Q: The target is a Knr4/Smi1-like domain-containing protein from Bacillota.

Target sequence: MLNVDDIRERYNQLYPEDGVMENTLERIEDILQLKLPTDFRNIAKFYSGGLLGGISCFAFTHEHITPNIVDETLRLRTSINLPSNFVVLAEPPNSLIIMDTQNPPSIIWCDATDTKRISTMTFISPPTLWETFFDFFTKLVEDEEEEQLEE

Starting minibinder: EDPRREWIREEIRKIAARRARRYLRWLAALGLDDDSEAPEFVDETLEAVREYFRENMGSSPEAEAGPSFDPREVIREALRLARARGRLRRR

Computed backbone of the complex, before any changes:
Amino acid sequence: MLNVDDIRERYNQLYPEDGVMENTLERIEDILQLKLPTDFRNIAKFYSGGLLGGISCFAFTHEHITPNIVDETLRLRTSINLPSNFVVLAEPPNSLIIMDTQNPPSIIWCDATDTKRISTMTFISPPTLWETFFDFFTKLVEDEEEEQLEE
Amino acid sequence: EDPRREWIREEIRKIAARRARRYLRWLAALGLDDDSEAPEFVDETLEAVREYFRENMGSSPEAEAGPSFDPREVIREALRLARARGRLRRR
């Protein structure tokens, strides 16, 4: 059974730790008017976004660094009526990775053409789903480990 | 202490570390042990860094971090670190 400490050690073998302070997470919650999942908060102590496993998550902050999860979430709330319980984590080519802070599966990686279908989960192209942010992060670490060994 | 500049340096370190490990593994597969500064590696890695920033931030590391920022030095340090870690793992 993996836990946050095990995945933190694995991450640290790949990259220097670069997490955010608790008060930054509190500011994100206040601005977005939502509660971040516990596993997200625990991983944010050592990973604040950026390149991992072929994905570049937006910075886990509300200021100074752009793009960041606050600015991008607020943008999509306006532009595609993203429901208020979601956080936008990344925008890979022609797709979107979002976190549902209230209901599992927590992580949804969907095609960009399905963004208006998020609230009803009626995707035309099947999305990739993870039950928790921890599961998603673990996959990113595994992909990074595999990429660095194969090269 | 500019948090934006530090973020940029960290992202460059990630890219450079991945490419340095690949480069050293490639040299080892050829039976080579190169202690040089590897200017072609640095140039190629800087190109990859610029591509990453263009695709993910819509700019370049130099534009984001300012004129005194030297992305090549970050890349060279990543290569030096990868070499040191490789030596420590060998018996």

A: All structures and binding changes discussed here are computational predictions, not experimental observations.

Q: The first round is R25F. What does the binder's R25 touch, and how does the mutation fare?

A: R25, in helix 1, hydrogen-bonds to the backbone of target Q148, L149 and E151 and rests against the latter two. Predicted affinity falls, so the starting design remains the reference, the best so far. The phenylalanine cannot be placed reliably, but its inability to form those hydrogen bonds is a likely cause.

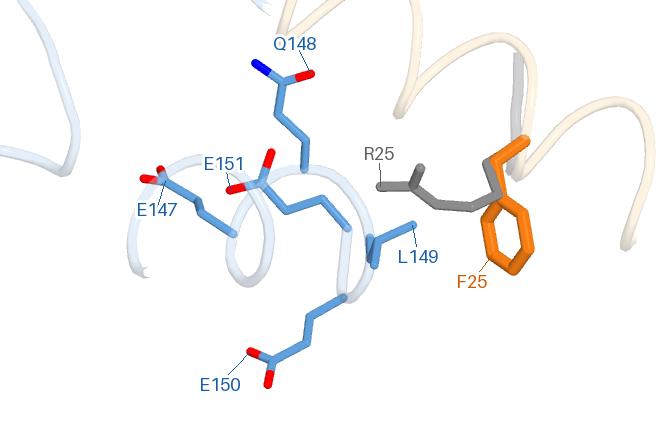
R25F overlaid on the reference pose beside target Q148, L149 and E151, with the old side chain gray, the new one orange and target residues blue. Each close-up shows one of several predicted models, with close polar atoms joined by dashes; some don't hold up in repeat predictions, and the text doesn't count them.

Q: What about K14F, in the same helix?

A: K14 lies against target Y15 and L51 and hydrogen-bonds to the backbone of G49 and L51. The mutation is predicted to be damaging. Its binding geometry is uncertain; presumably a ring cannot replace an amino group that donates bonds to backbone oxygens.

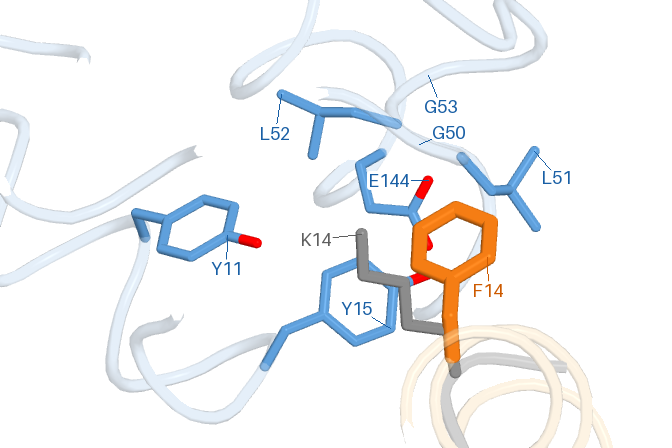
K14F overlaid on the reference pose, near target Y15, G50 and L51.

Q: And R18L, one turn along?

A: R18 forms salt bridges with target E144 and E147 and touches Q148. The variant is a poorer predicted binder. No dependable pose emerges, though leucine probably leaves this acidic patch without a charged partner.

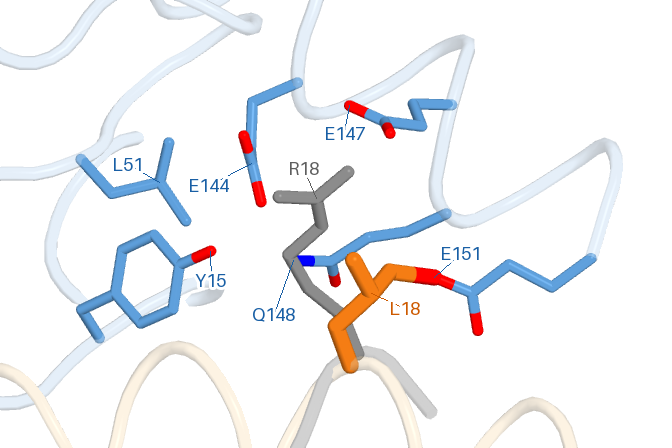
R18L with target E144, E147 and Q148.

Q: What does A17L do next door?

A: A17 has no consistent contact with the target. Predicted affinity rises sharply, and A17L becomes the reference. Leucine has no consistent contact either, and binder R18 loses its salt bridge to target E147, so the contacts do not explain the gain.

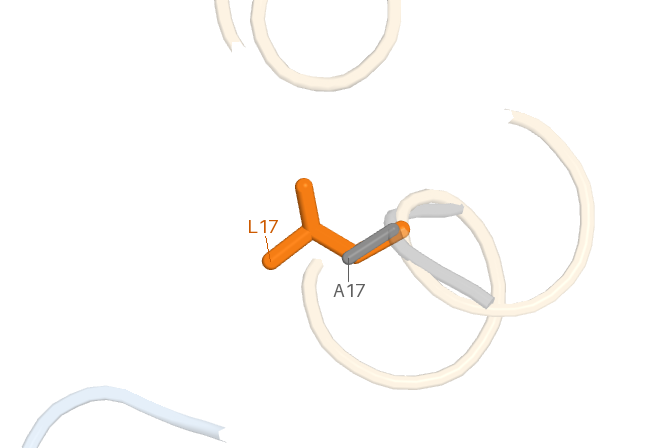
A17L, with no target residue close enough to draw.

Q: With L17 in place, how does R21E fare?

A: R21, also in helix 1, hydrogen-bonds to target Q148 and the backbone of target L14. The modelled interface deteriorates severely. Where the glutamate sits is unclear, but it cannot donate those bonds, and the target's acidic residues may repel it.

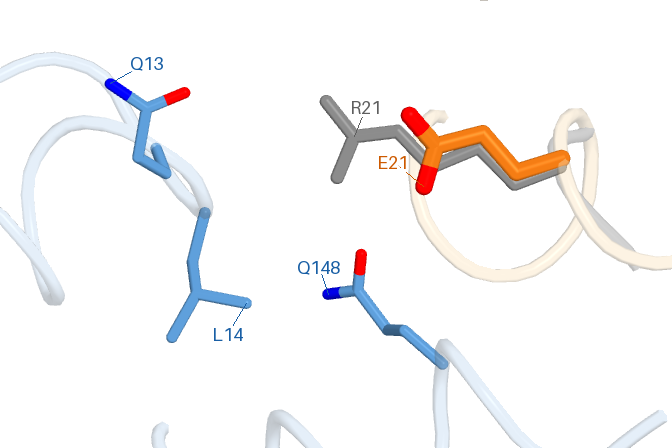
R21E overlaid on the reference pose, near target Q13, L14 and Q148.

Q: What about P3A, at the start of helix 1?

A: P3 rests on target H64. Predicted affinity falls. Alanine only grazes target I65, and although binder R18 gains contact with target Q148, this apparently does not make up for losing the proline ring's fit against the histidine.

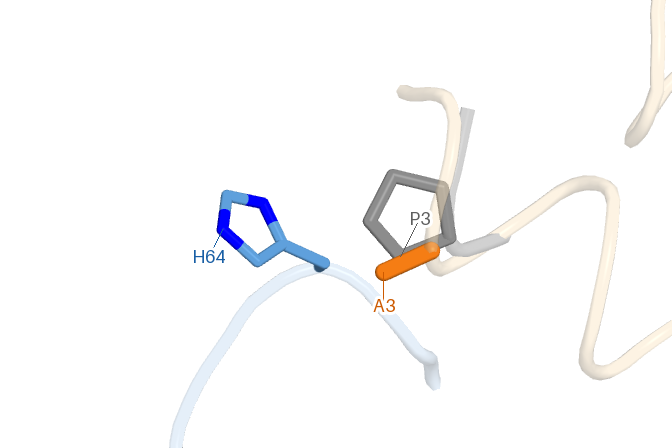
P3A beside target H64.

Q: What happens with E11A?

A: From helix 1, E11 contacts target G50 and hydrogen-bonds to the backbone of L51. The variant is a much poorer predicted binder. Alanine makes no lasting contact, and binder K14 lets go of target L51 while gaining a bond to target Y11. The salt bridge to target E147 also passes from binder R22 to R18. The glutamate may both grip the target loop and position K14.

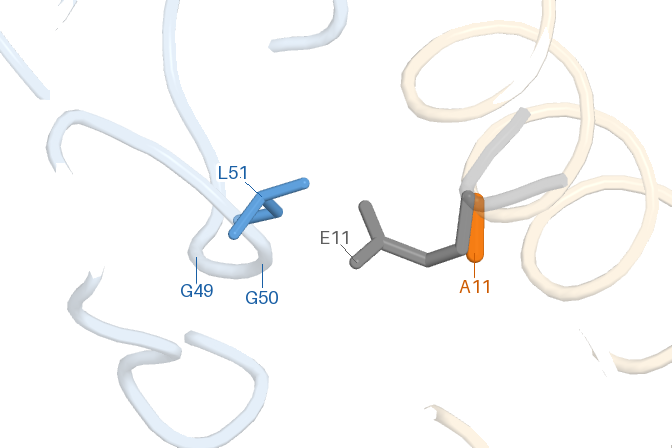
E11A with target G49, G50 and L51.

Q: And W7F, a turn earlier?

A: W7 lies across target G50, A59 and I65. The mutation is predicted to be damaging. Phenylalanine keeps A59 and I65 but trades G50 for G49, while binder R18 takes over target E147 from binder R22 and touches target Q148. The smaller, wholly nonpolar ring may suit this site less well.

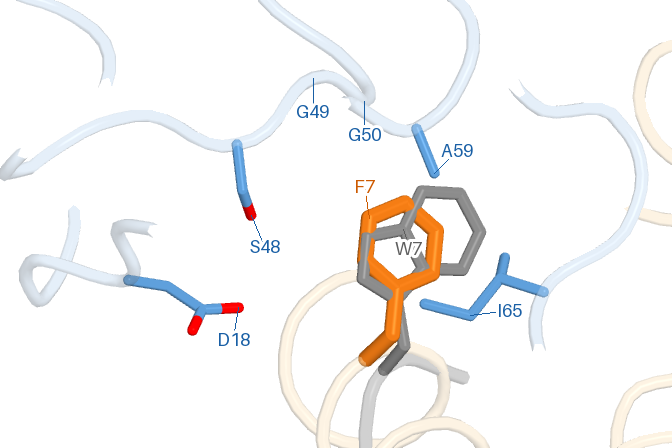
W7F among target G49, G50, A59 and I65.

Q: How does R13Q compare with the reference?

A: R13, in helix 1, leans on target P16. Predicted affinity is about unchanged, and the mutation is not kept. Glutamine makes the same contact, suggesting that it needs no positive charge.

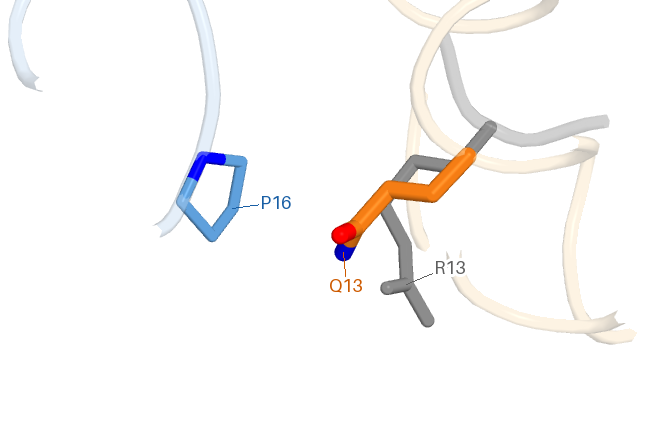
R13Q beside target P16.

Q: What about E10R, in the same helix?

A: E10 only brushes target P16 and D18. The mutation is predicted to be advantageous, making A17L/E10R the reference. Arginine lies against target D18, forms a salt bridge with it, and hydrogen-bonds to its backbone and to target S48. Binder R4 also gains a bond to the backbone of target H64, and binder L17 now meets target Y15. Removing a negative charge beside D18 plausibly helps, as may the longer reach.

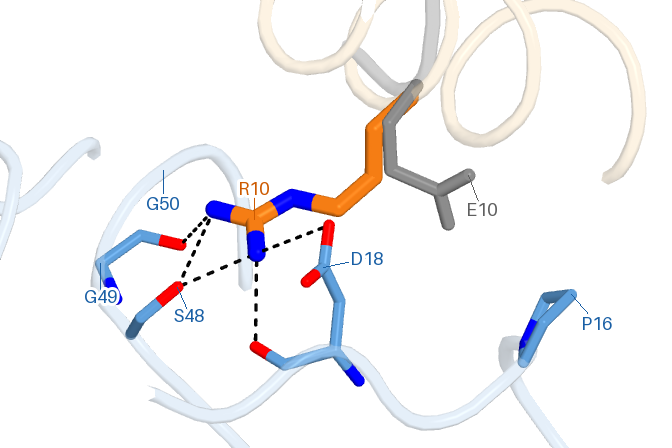
E10R with target P16, D18 and S48.

Q: What does R10Y do at that position?

A: R10 holds target D18 and S48 as just described. The modelled interface deteriorates. Tyrosine touches target P16 and D18 and hydrogen-bonds to target Y11 and the P16 backbone, and binder N56 meets target S56. However, binder R4, K14 and R18 lose bonds to the target backbone at H64, G49 and G53, respectively. Accommodating the rigid ring may shift the helix.

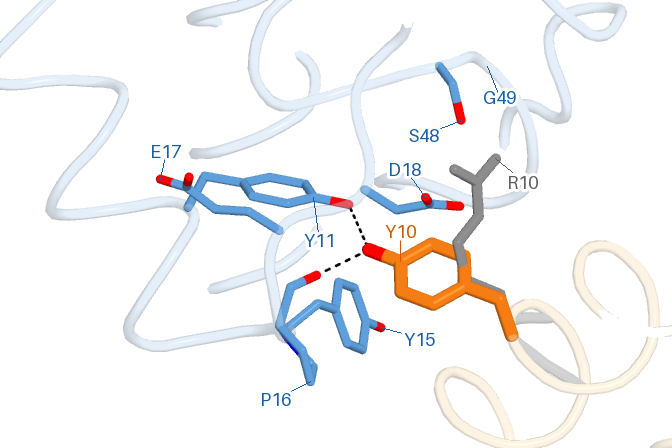
R10Y near target Y11, P16 and D18.

Q: How does the round with L17F turn out?

A: In this reference, L17 sits against target Y15. Predicted affinity falls steeply. Phenylalanine merely skims target L14 and Q148, while binder R18 and R21 lose their bonds to the backbone of target G53 and L14. Since leucine also beats alanine, size and shape may be what matters, with the ring too bulky for the helix to settle.

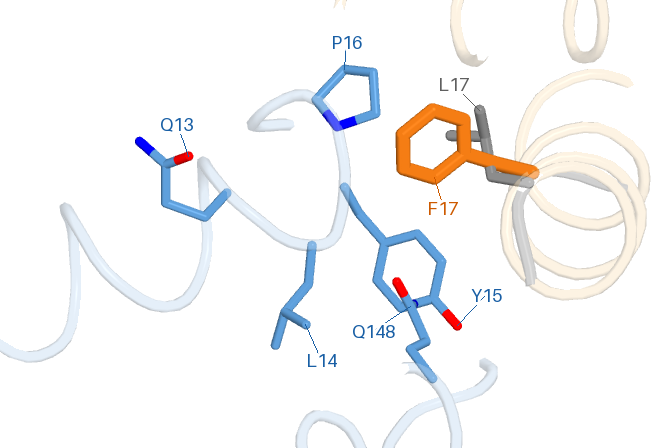
L17F near target L14, Y15 and Q148.

Q: And A65G, over in helix 3?

A: A65 has no regular partner on the target. The mutation is predicted to be tolerated but is not carried forward. Glycine has no partner either, as expected for a position outside the interface. Binder L17 loses contact with target Y15 at no evident cost.

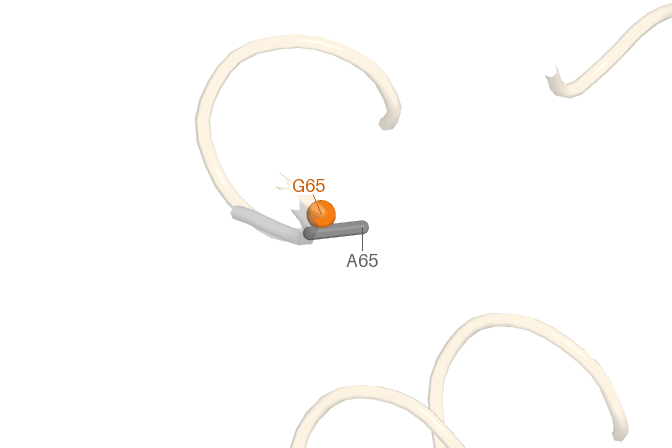
A65G, with no target residue within drawing distance.

Q: Back at position 10, what about R10M?

A: R10 has its salt bridge to target D18 and hydrogen bonds to D18 and S48. Predicted affinity holds about level, and arginine stays. Methionine simply nestles against target P16 and D18, and the contacts of binder R4 with target H64 and binder L17 with target Y15 disappear. The salt bridge thus looks dispensable. A long, flexible side chain without negative charge would account for arginine and methionine doing better than glutamate and tyrosine.

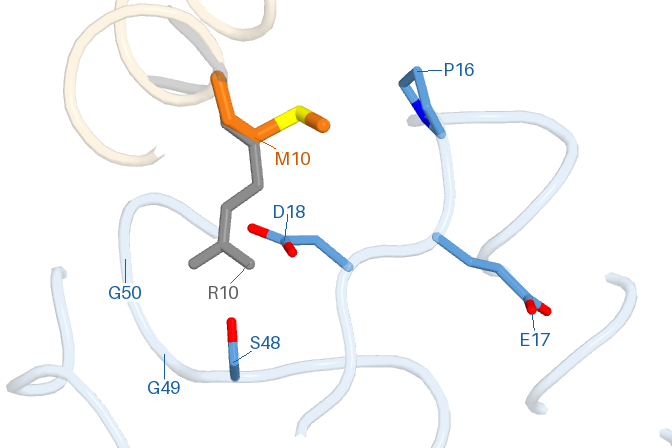
R10M with target P16, D18 and S48.

Q: What happens with W7Y?

A: W7 now covers target S48, G49, G50, A59 and I65. The mutation is predicted to be tolerated, though the reference keeps tryptophan. Tyrosine retains only A59 and I65; binder K14 gains a bond to target Y11, and binder R4 loses its bond to target H64. A ring bearing a polar group may suit this site better than phenylalanine, but the contacts do not show why, and the two mutations are compared with different references.

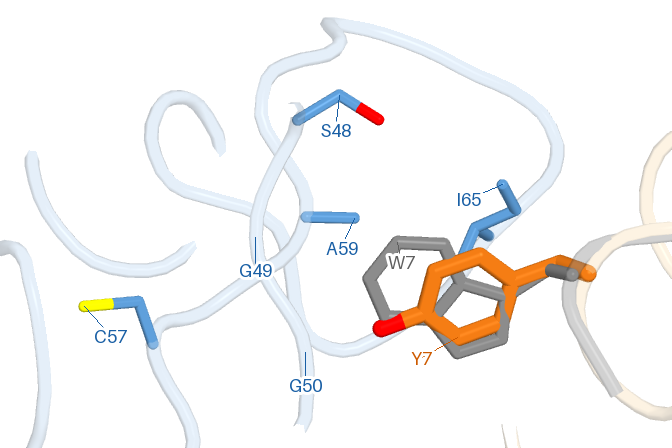
W7Y among target S48, G49, G50, A59 and I65.

Q: How does E11A fare now that R10 is present?

A: E11 still touches target G50 and bonds to the backbone of L51. The variant is a poorer predicted binder. Alanine again finds no stable contact. Binder K14 gives up its bond to target L51 for target Y11 and D18, while binder R10 loses its salt bridge to D18 and its bond to target S48. This supports the idea that E11 keeps K14 aimed at the loop.

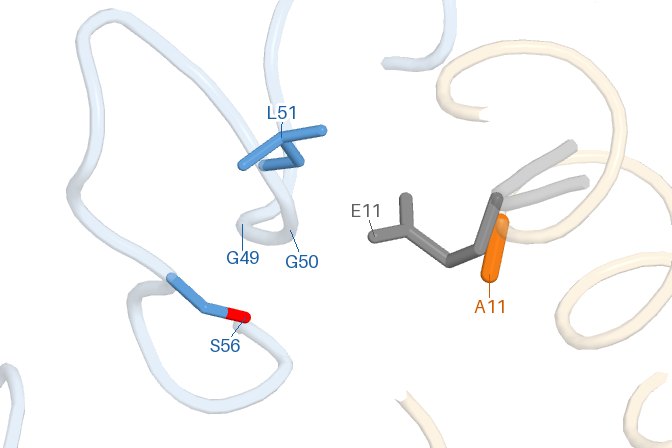
E11A near target G49, G50, L51 and S56.

Q: What about R4P, early in helix 1?

A: R4 hydrogen-bonds to the backbone of target H64. The modelled interface deteriorates. The new proline rests on H64, but binder P3 loses its own contact there. Binder W7 exchanges its packing against target S48 and G49 for hydrogen bonds to S48. Other variants lose the R4 bond without a predicted penalty, so the likelier cause is that consecutive prolines reshape the start of the helix.

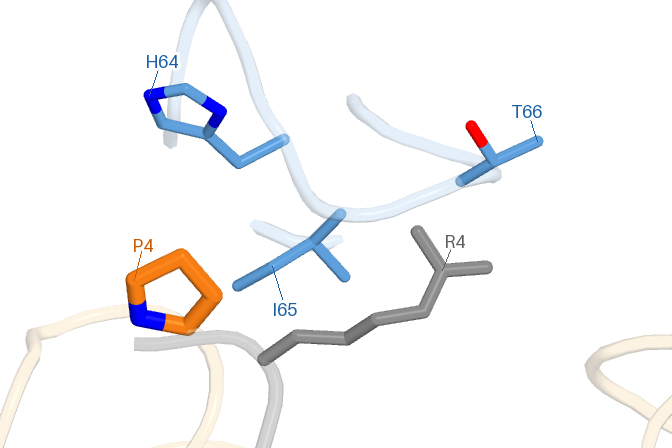
R4P beside target H64, I65 and T66.

Q: Which design comes out best overall?

A: A17L/E10R, a far better predicted binder than the start, with a confidently modelled interface.

Its sequence: EDPRREWIRREIRKIALRRARRYLRWLAALGLDDDSEAPEFVDETLEAVREYFRENMGSSPEAEAGPSFDPREVIREALRLARARGRLRRR

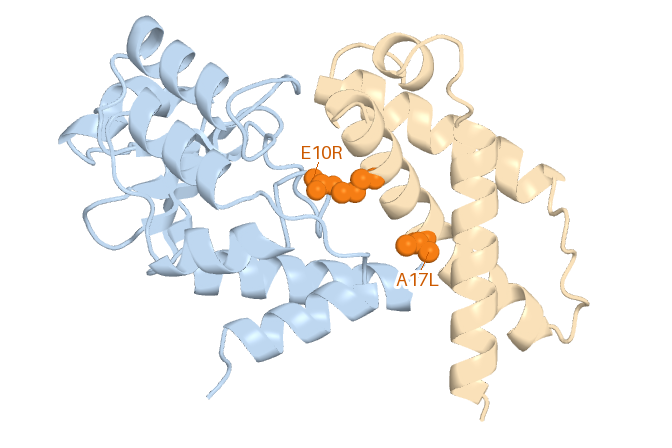
The whole final complex, with the target pale blue, the binder pale orange and the changed side chains, R10 and L17, as orange spheres.

Q: So what does this target want from a binder?

A: The predictions favor an interface carried by helix 1, supported by Y52 of helix 2 against target L51 and S56. At one end, they favor proline at binder position 3 against target H64, and tryptophan or tyrosine at 7 over target A59 and I65. In the middle, binder E11 and K14 bond to the backbone of the target's G49 to L51 loop, while position 10 prefers a long, flexible arginine or methionine beside target D18. Leucine at 17 gives the largest predicted gain despite little direct contact. Farther along, binder R18, R21 and R25 supply positive charge and hydrogen bond donors to the target's acidic stretch from E144 to E151. Binder positions 13 and 65 each accept the one substitution tried.

The predictions disfavor hydrophobic replacements for binder K14, R18 or R25, negative charge at 10 or 21, and trimming E11 to alanine. They also argue against alanine at 3, proline at 4, tyrosine at 10 and phenylalanine at 7 or 17.